Student: The target is a MADF domain-containing protein.

Target sequence: MAKWSEDKTIKFVSEYVVHKCLWNFKNHLYKNKQARHSSYTAIKEAMDIPGLDVNAVITEIKNIRSTYSQEVKKINDSMKSGAGADSIYRPSVKWFDILHDVLRSVNLENRRRVIWYDFFLT

Starting minibinder: MTALERIRELIAEHPRYKPSFLALGVDVDVDDESTFREALELAVEYAPDDDDNDAEILDIARQLLAAQ

The two are predicted to dock like this:
């Protein structure tokens, strides 16, 4: 898929985060395939990009989540190097804060004493 | 062969698996087998199965966890 502009990617992430069943494992519709498909369709329609289909929306969400995970890893690695607060890695992707704001409120590793809390506490 | 070594071989043959696993929260670049297996367990438990690629990746994850 052709790379989107920064503004389109911000719009995409902003649309993604309003559909809690797609990322909030505590949402009662999280495992509901019909609700998830409806959410993907709504994102596709809101983006209004010629040729964008549901499969491309699913793929782009996976790319966004993968990039997000890599950015969190860079932050965690920079904190473990013993560098001062001014040396802690700060993500440059403009949508990071949008996604991070909703994901930090949801404990994705609830069973394992959430790595996300260690990120903020250390 | 460890689960981590096995998935790296699969990624060498099928490069698209790497972003697929990362999207499910499974980092294949870790050095620690225990950390990798924990990520696989979380993915199998919490990851949705939205398309044929997710089903394929989750099947691989289950097979890696079941190996003794």
């Amino acid at each position: 898929m052709a790379k989107w502009s920064e503004d389109k990617t911000i719009k995409f992430v902003s649309e993604y985060v309003v559909h809690k069943c797609l990322w909030n494992f505590k949402n009662h519709l999280y495992k509901n395939k019909q609700a998830r498909h409806s959410s993907y369709t709504a994102i596709k329609e809101a983006m209004d990009i010629p040729g964008l289909d549901v499969n491309a929306v699913i793929t782009e969400i996976k790319n966004i989540r993968s990039t997000y995970s890599q950015e969190v890893k860079k932050i965690n690695d920079s904190m473990k190097s013993g560098a001062g607060a001014d040396s802690i890695y700060r993500p440059s992707v403009k949508w990071f804060d949008i996604l991070h704001d909703v994901l930090r409120s949801v404990n994705l590793e609830n069973r394992r004493r959430v790595i996300w809390y260690d990120f903020f506490l250390t | 062969m460890t689960a981590l070594e096995r998935i790296r071989e699969l990624i060498a043959e099928h490069p698209r698996y790497k972003p697929s696993f990362l999207a499910l929260g499974v980092d294949v670049d870790v050095d620690d087998e225990s950390t990798f297996r924990e990520a696989l367990e979380l993915a199998v438990e919490y990851a949705p199965d939205d398309d044929d690629n997710d089903a394929e990746i989750l099947d691989i994850a289950r097979q890696l966890l079941a190996a003794q």

Tutor: Every structure and outcome here is a model's prediction, not an experimental result.

Student: Could D to E at position 27, together with D to I at position 51, cost the binder some of its grip?

Tutor: Yes, the predicted grip loosens. In the starting design, our incumbent, these loop aspartates form salt bridges, D27 with target K73 and D51 with target K62. The variant has no reliable placement on the target, and neither substitution can be blamed alone.

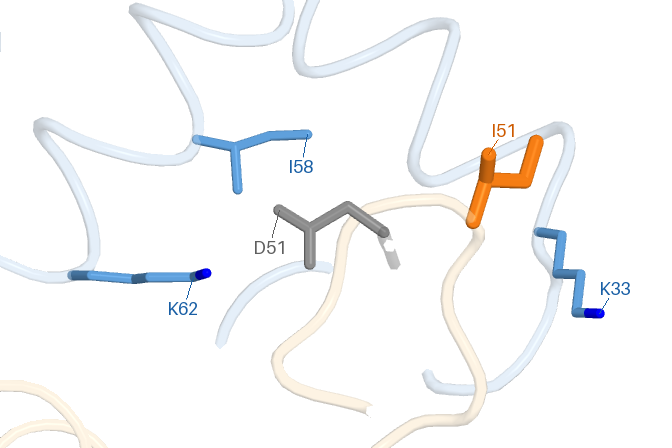
D to I at position 51, with the old side chain gray, the new one orange, and target K33, I58 and K62 blue. These views use one predicted model apiece and draw its polar contacts as dashes; the discussion ignores those that don't recur across predictions.

Student: Would a variant with P to Y at position 19 and N to W at position 53 outcompete the incumbent?

Tutor: No, it is predicted to lose. P19 in binder helix 2 only grazes target S66, as N53 in helix 4 does target K62. Perhaps one or both aromatic rings lack room, but no dependable complex emerges to show it.

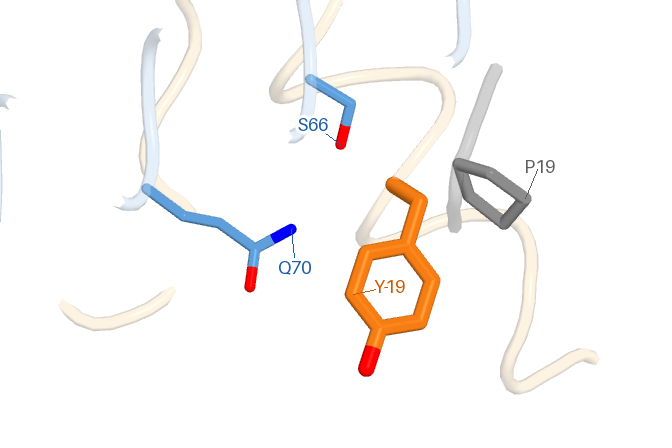
P to Y at position 19, with target S66 and Q70.

Student: Is E to F at position 41 expected to enhance or reduce affinity?

Tutor: It is expected to reduce it. E41, in binder helix 3, makes no lasting target contact, and with phenylalanine the binding geometry becomes uncertain. The contacts don't explain this loss.

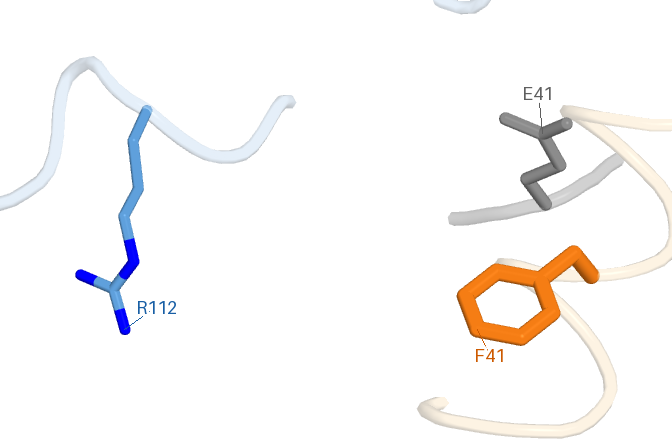
E to F at position 41, with target R112.

Student: In deciding what to keep, should we expect A to T at position 23 to bind worse than the incumbent?

Tutor: Yes, worse is the prediction. A23 in binder helix 2 rests against target K62, while the threonine variant finds no convincing fit. Threonine branches close to the backbone and may crowd a spot suited to a methyl group.

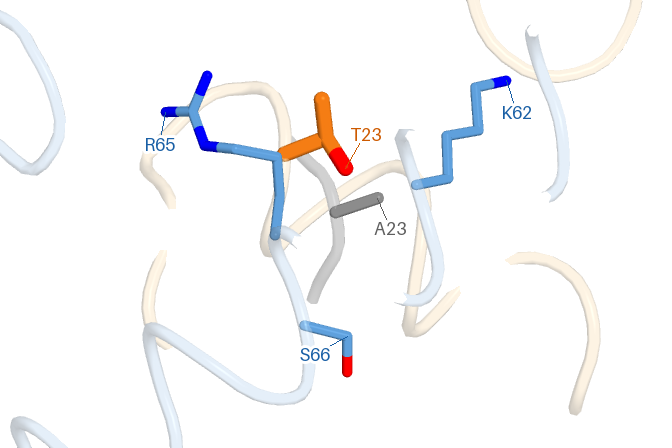
A to T at position 23, with target K62, R65 and S66.

Student: Could A to V at position 23 weaken the binder's hold?

Tutor: Yes, the modelled hold weakens. Alanine's contact with target K62 again gives way to an uncertain arrangement. Valine resembles threonine in shape but has no hydroxyl, which suggests that bulk or branching matters more than polarity.

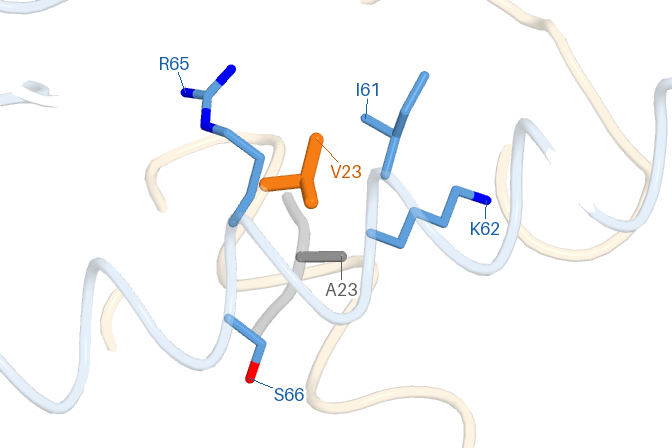
A to V at position 23, with target I61, K62, R65 and S66.

Student: Would L to Y at position 22, plus P to V at position 48, outcompete the incumbent?

Tutor: Yes, by a large predicted margin, and this variant becomes the incumbent. In binder helix 2, L22 lies against target S66, whereas Y22 spreads across S66, S69, Q70 and K73 and makes a backbone hydrogen bond with S69. In the binder loop, V48 keeps proline's contact with target R36 and adds Y30 and K31, though binder D50 stops packing against R36. Broader surface contact probably helps, but the credit belongs to the pair.

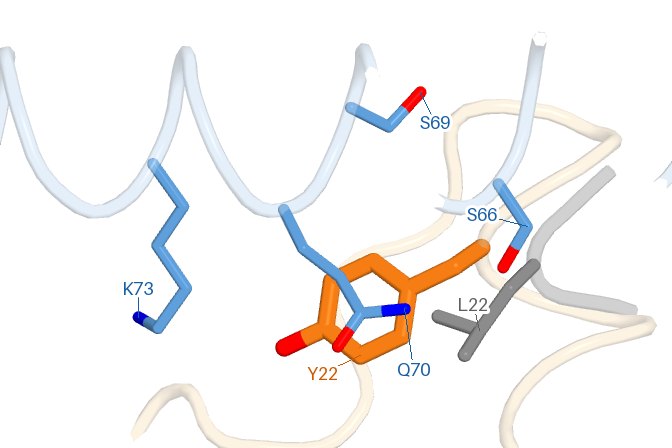
L to Y at position 22, with target S66, S69, Q70 and K73.

Student: On this new background, is A to T at position 23 affinity-enhancing or affinity-reducing?

Tutor: It is expected to be strongly reducing. A23 now nestles against target K62 and S66, and threonine keeps only K62. The binder shifts, losing Y22's contact with target Q70 and the backbone hydrogen bonds from P19 to target S66 and D49 to target K33. A little extra bulk seems to unsettle even distant contacts.

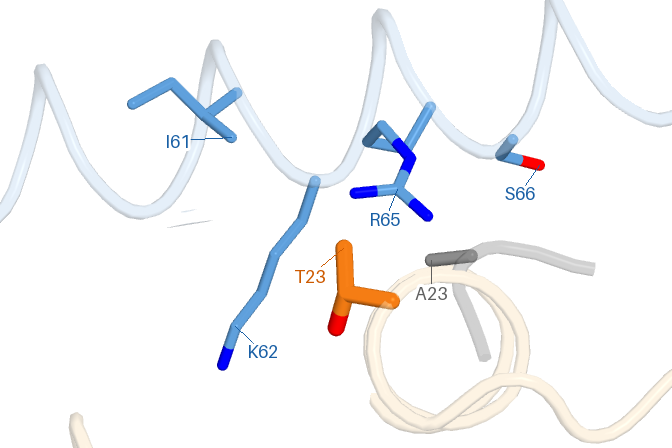
A to T at position 23, with target I61, K62, R65 and S66.

Student: Should D to I at position 51, on its own, bind worse than the incumbent?

Tutor: Yes, far worse in the prediction. Isoleucine leans on target I58 and K62 but cannot form aspartate's salt bridge with K62. Binder N53 gains a hydrogen bond to that lysine, while D49 loses its backbone bond to target K33. Nonpolar contact appears to be a poor replacement for the charge pair.

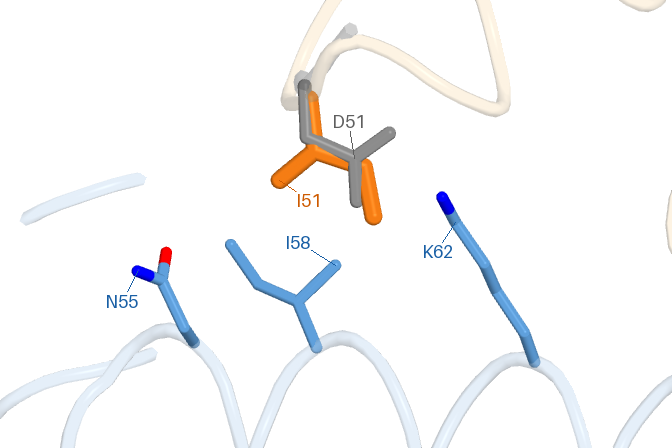
D to I at position 51, with target N55, I58 and K62.

Student: Could Y to I at position 22 cost the binder some grip?

Tutor: Yes, the computed grip loosens sharply. Tyrosine covers target S66, S69, Q70 and K73, while the isoleucine variant cannot be placed with confidence. A shorter, branched side chain probably cannot span that stretch of target helix.

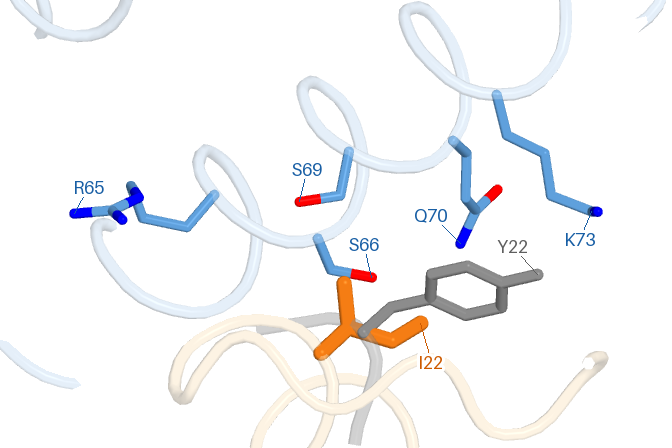
Y to I at position 22, with target S66, S69, Q70 and K73.

Student: Would D to W at position 54 beat the incumbent for the target?

Tutor: No, it is predicted to lose. D54 in binder helix 4 forms a salt bridge with target K62. Tryptophan still touches the lysine but is uncharged, so the missing attraction is the likely cost.

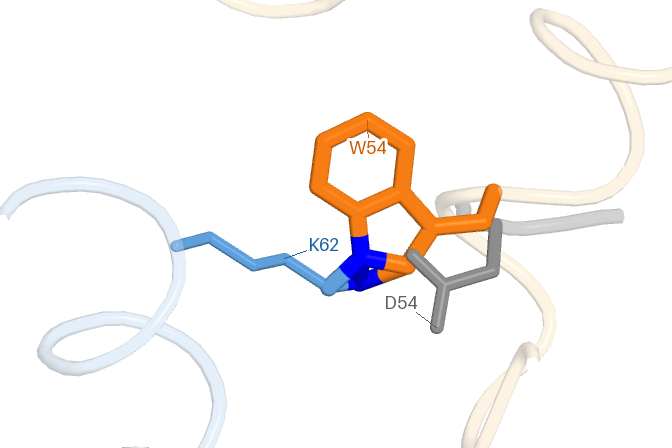
D to W at position 54, with target K62.

Student: Is D to E at position 27, by itself, expected to raise or lower affinity?

Tutor: It is expected to lower it greatly. D27 both lies against target K73 and forms a salt bridge with it, whereas glutamate only skims S69, Q70 and K73. Binder D29 picks up contact with K73, but Y22 loses it, and both A23's packing and P19's backbone bond with target S66 disappear. The charge is unchanged, so length seems to matter.

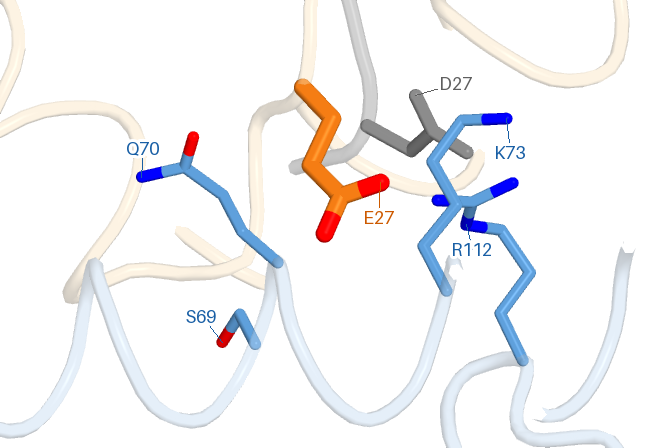
D to E at position 27, with target S69, Q70, K73 and R112.

Student: Should the variant with L to R at position 42 bind worse than the incumbent?

Tutor: No, it is predicted to bind better, and it becomes the incumbent. Neither residue at this site in binder helix 3 touches the target consistently, and binder V48 loses its contact with target K31. The contacts leave the gain unexplained.

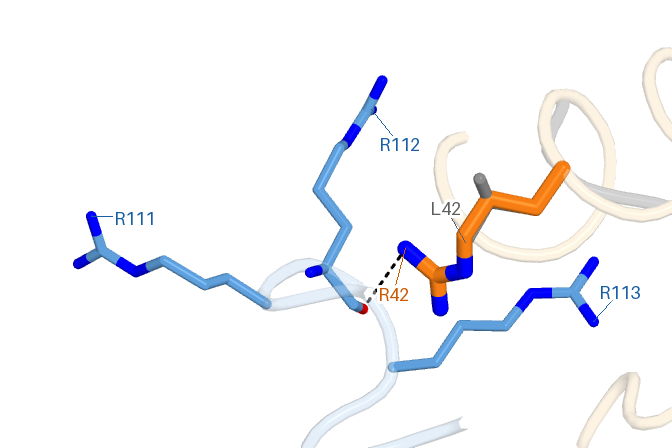
L to R at position 42, with target R111, R112 and R113.

Student: Could A to P at position 23, with G to A at position 25, loosen the grip?

Tutor: Yes, the predicted grip is much looser. Proline keeps target K62 but loses S66. In the binder loop, G25 just brushes target S69, while A25 meets target Y117. The binder moves, and its S20 gains a hydrogen bond to target K62, but P19 and Y22 lose their backbone bonds to the target, and Y22 leaves target Q70. Proline may distort helix 2, though losing glycine's flexibility could also matter.

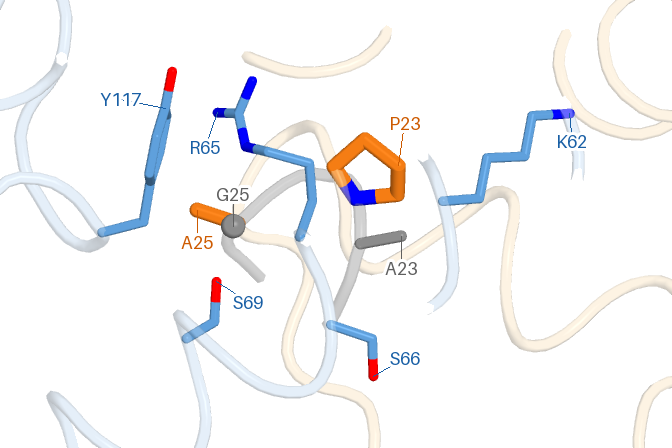
A to P at position 23 and G to A at position 25, with target K62, S66, S69 and Y117.

Student: Would P to H at position 19 outcompete the incumbent?

Tutor: Plausibly not; they look evenly matched in the predictions, so the incumbent stays. Histidine keeps proline's backbone hydrogen bond with target S66 and adds packing and hydrogen bonds with N63 and S66. New polar contacts may only repay the cost of displacing water.

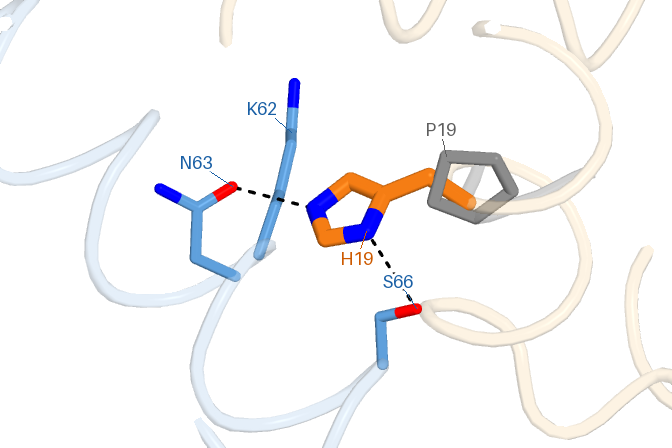
P to H at position 19, with target K62, N63 and S66.

Student: Is P to D at position 19 affinity-enhancing or affinity-reducing?

Tutor: It is expected to be enhancing, and this variant takes over as the incumbent. Aspartate keeps the backbone bond with target S66 and adds hydrogen bonds to S66 and Q70. Binder D49 also gains a salt bridge with target K33. A compact, charged acceptor may suit the target's hydroxyl and amide groups better than histidine does.

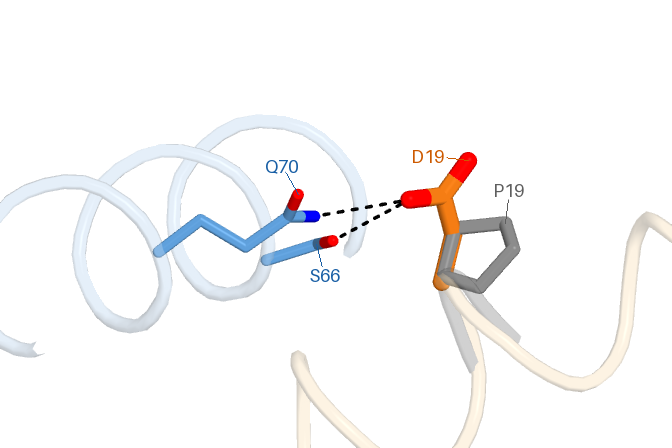
P to D at position 19, with target S66 and Q70.

Student: Should we expect A to L at position 23 to bind worse than the incumbent?

Tutor: Yes, predicted binding is far worse. Alanine fits against target K62 and S66, but leucine yields no trustworthy arrangement. Since leucine is comfortable in helices, its size is the likelier problem.

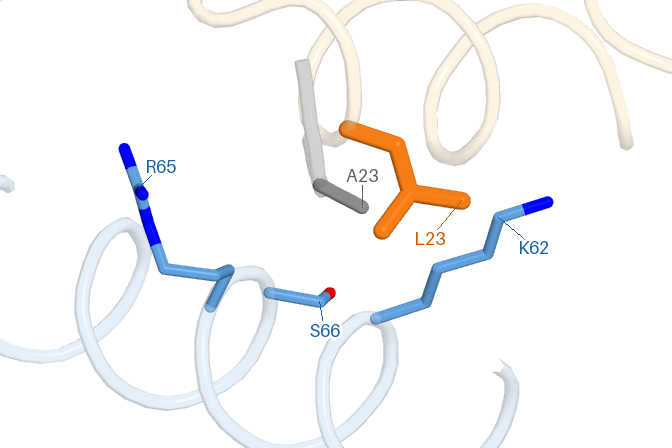
A to L at position 23, with target K62, R65 and S66.

Student: Could D to E at position 51 cost the binder some of its hold?

Tutor: Yes, the modelled hold weakens greatly. Glutamate rests on target I58 and gives up the salt bridge with K62. Binder D19 loses a hydrogen bond to target S66, and D50 loses both its salt bridge and its since-recovered packing with target R36. The longer side chain seems to misplace the charge.

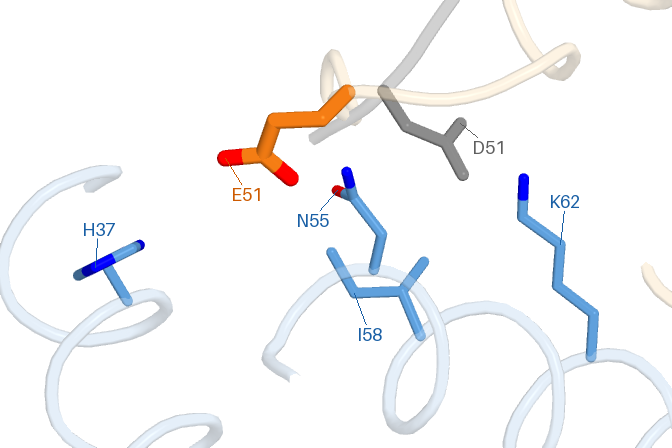
D to E at position 51, with target H37, N55, I58 and K62.

Student: Which design comes out best overall?

Tutor: The one carrying P to D at position 19, L to Y at position 22, L to R at position 42 and P to V at position 48. It is predicted to bind far better than the start, with a confidently modelled interface.

Final sequence: MTALERIRELIAEHPRYKDSFYALGVDVDVDDESTFREALERAVEYAVDDDDNDAEILDIARQLLAAQ

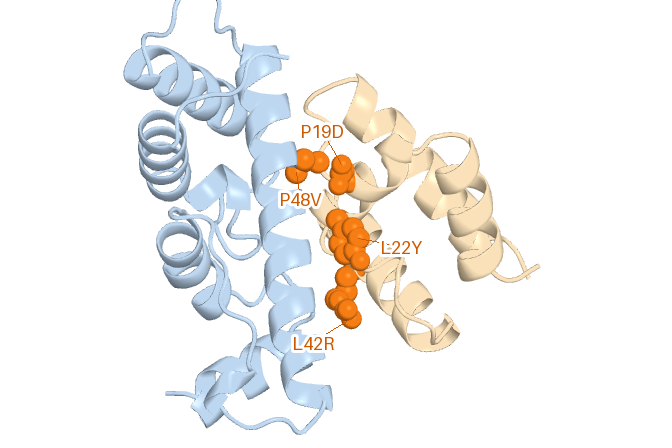
The whole final complex, with the target pale blue, the binder pale orange and side chains that differ from the start as orange spheres.

Student: What does this target want from a binder?

Tutor: Along the target helix running from K62 to K73, the predictions favor a hydrogen-bonding aspartate at binder position 19, a broad tyrosine at 22 and a small alanine at 23. They also favor short acidic side chains facing the lysines, with binder D27 at target K73, and D51 and D54 at target K62.

At a second patch, binder E45, Y46, A47 and D49 make backbone hydrogen bonds with target Y30, K31 and K33. Binder Y46 lies against target F25, D49 pairs with target K33, and D50 engages target R36 and Y40, though no variant tests those binder residues. V48 meets target Y30 and R36, but its benefit is not separated from that of Y22. Arginine at 42 is favored without an evident contact.

The predictions argue against enlarging position 23, putting isoleucine at 22 or phenylalanine at 41, and trading the charge at 51 or 54 for hydrophobic bulk. At 27 and 51 they disfavor even glutamate, which suggests that this target needs the negative charge held at aspartate's reach.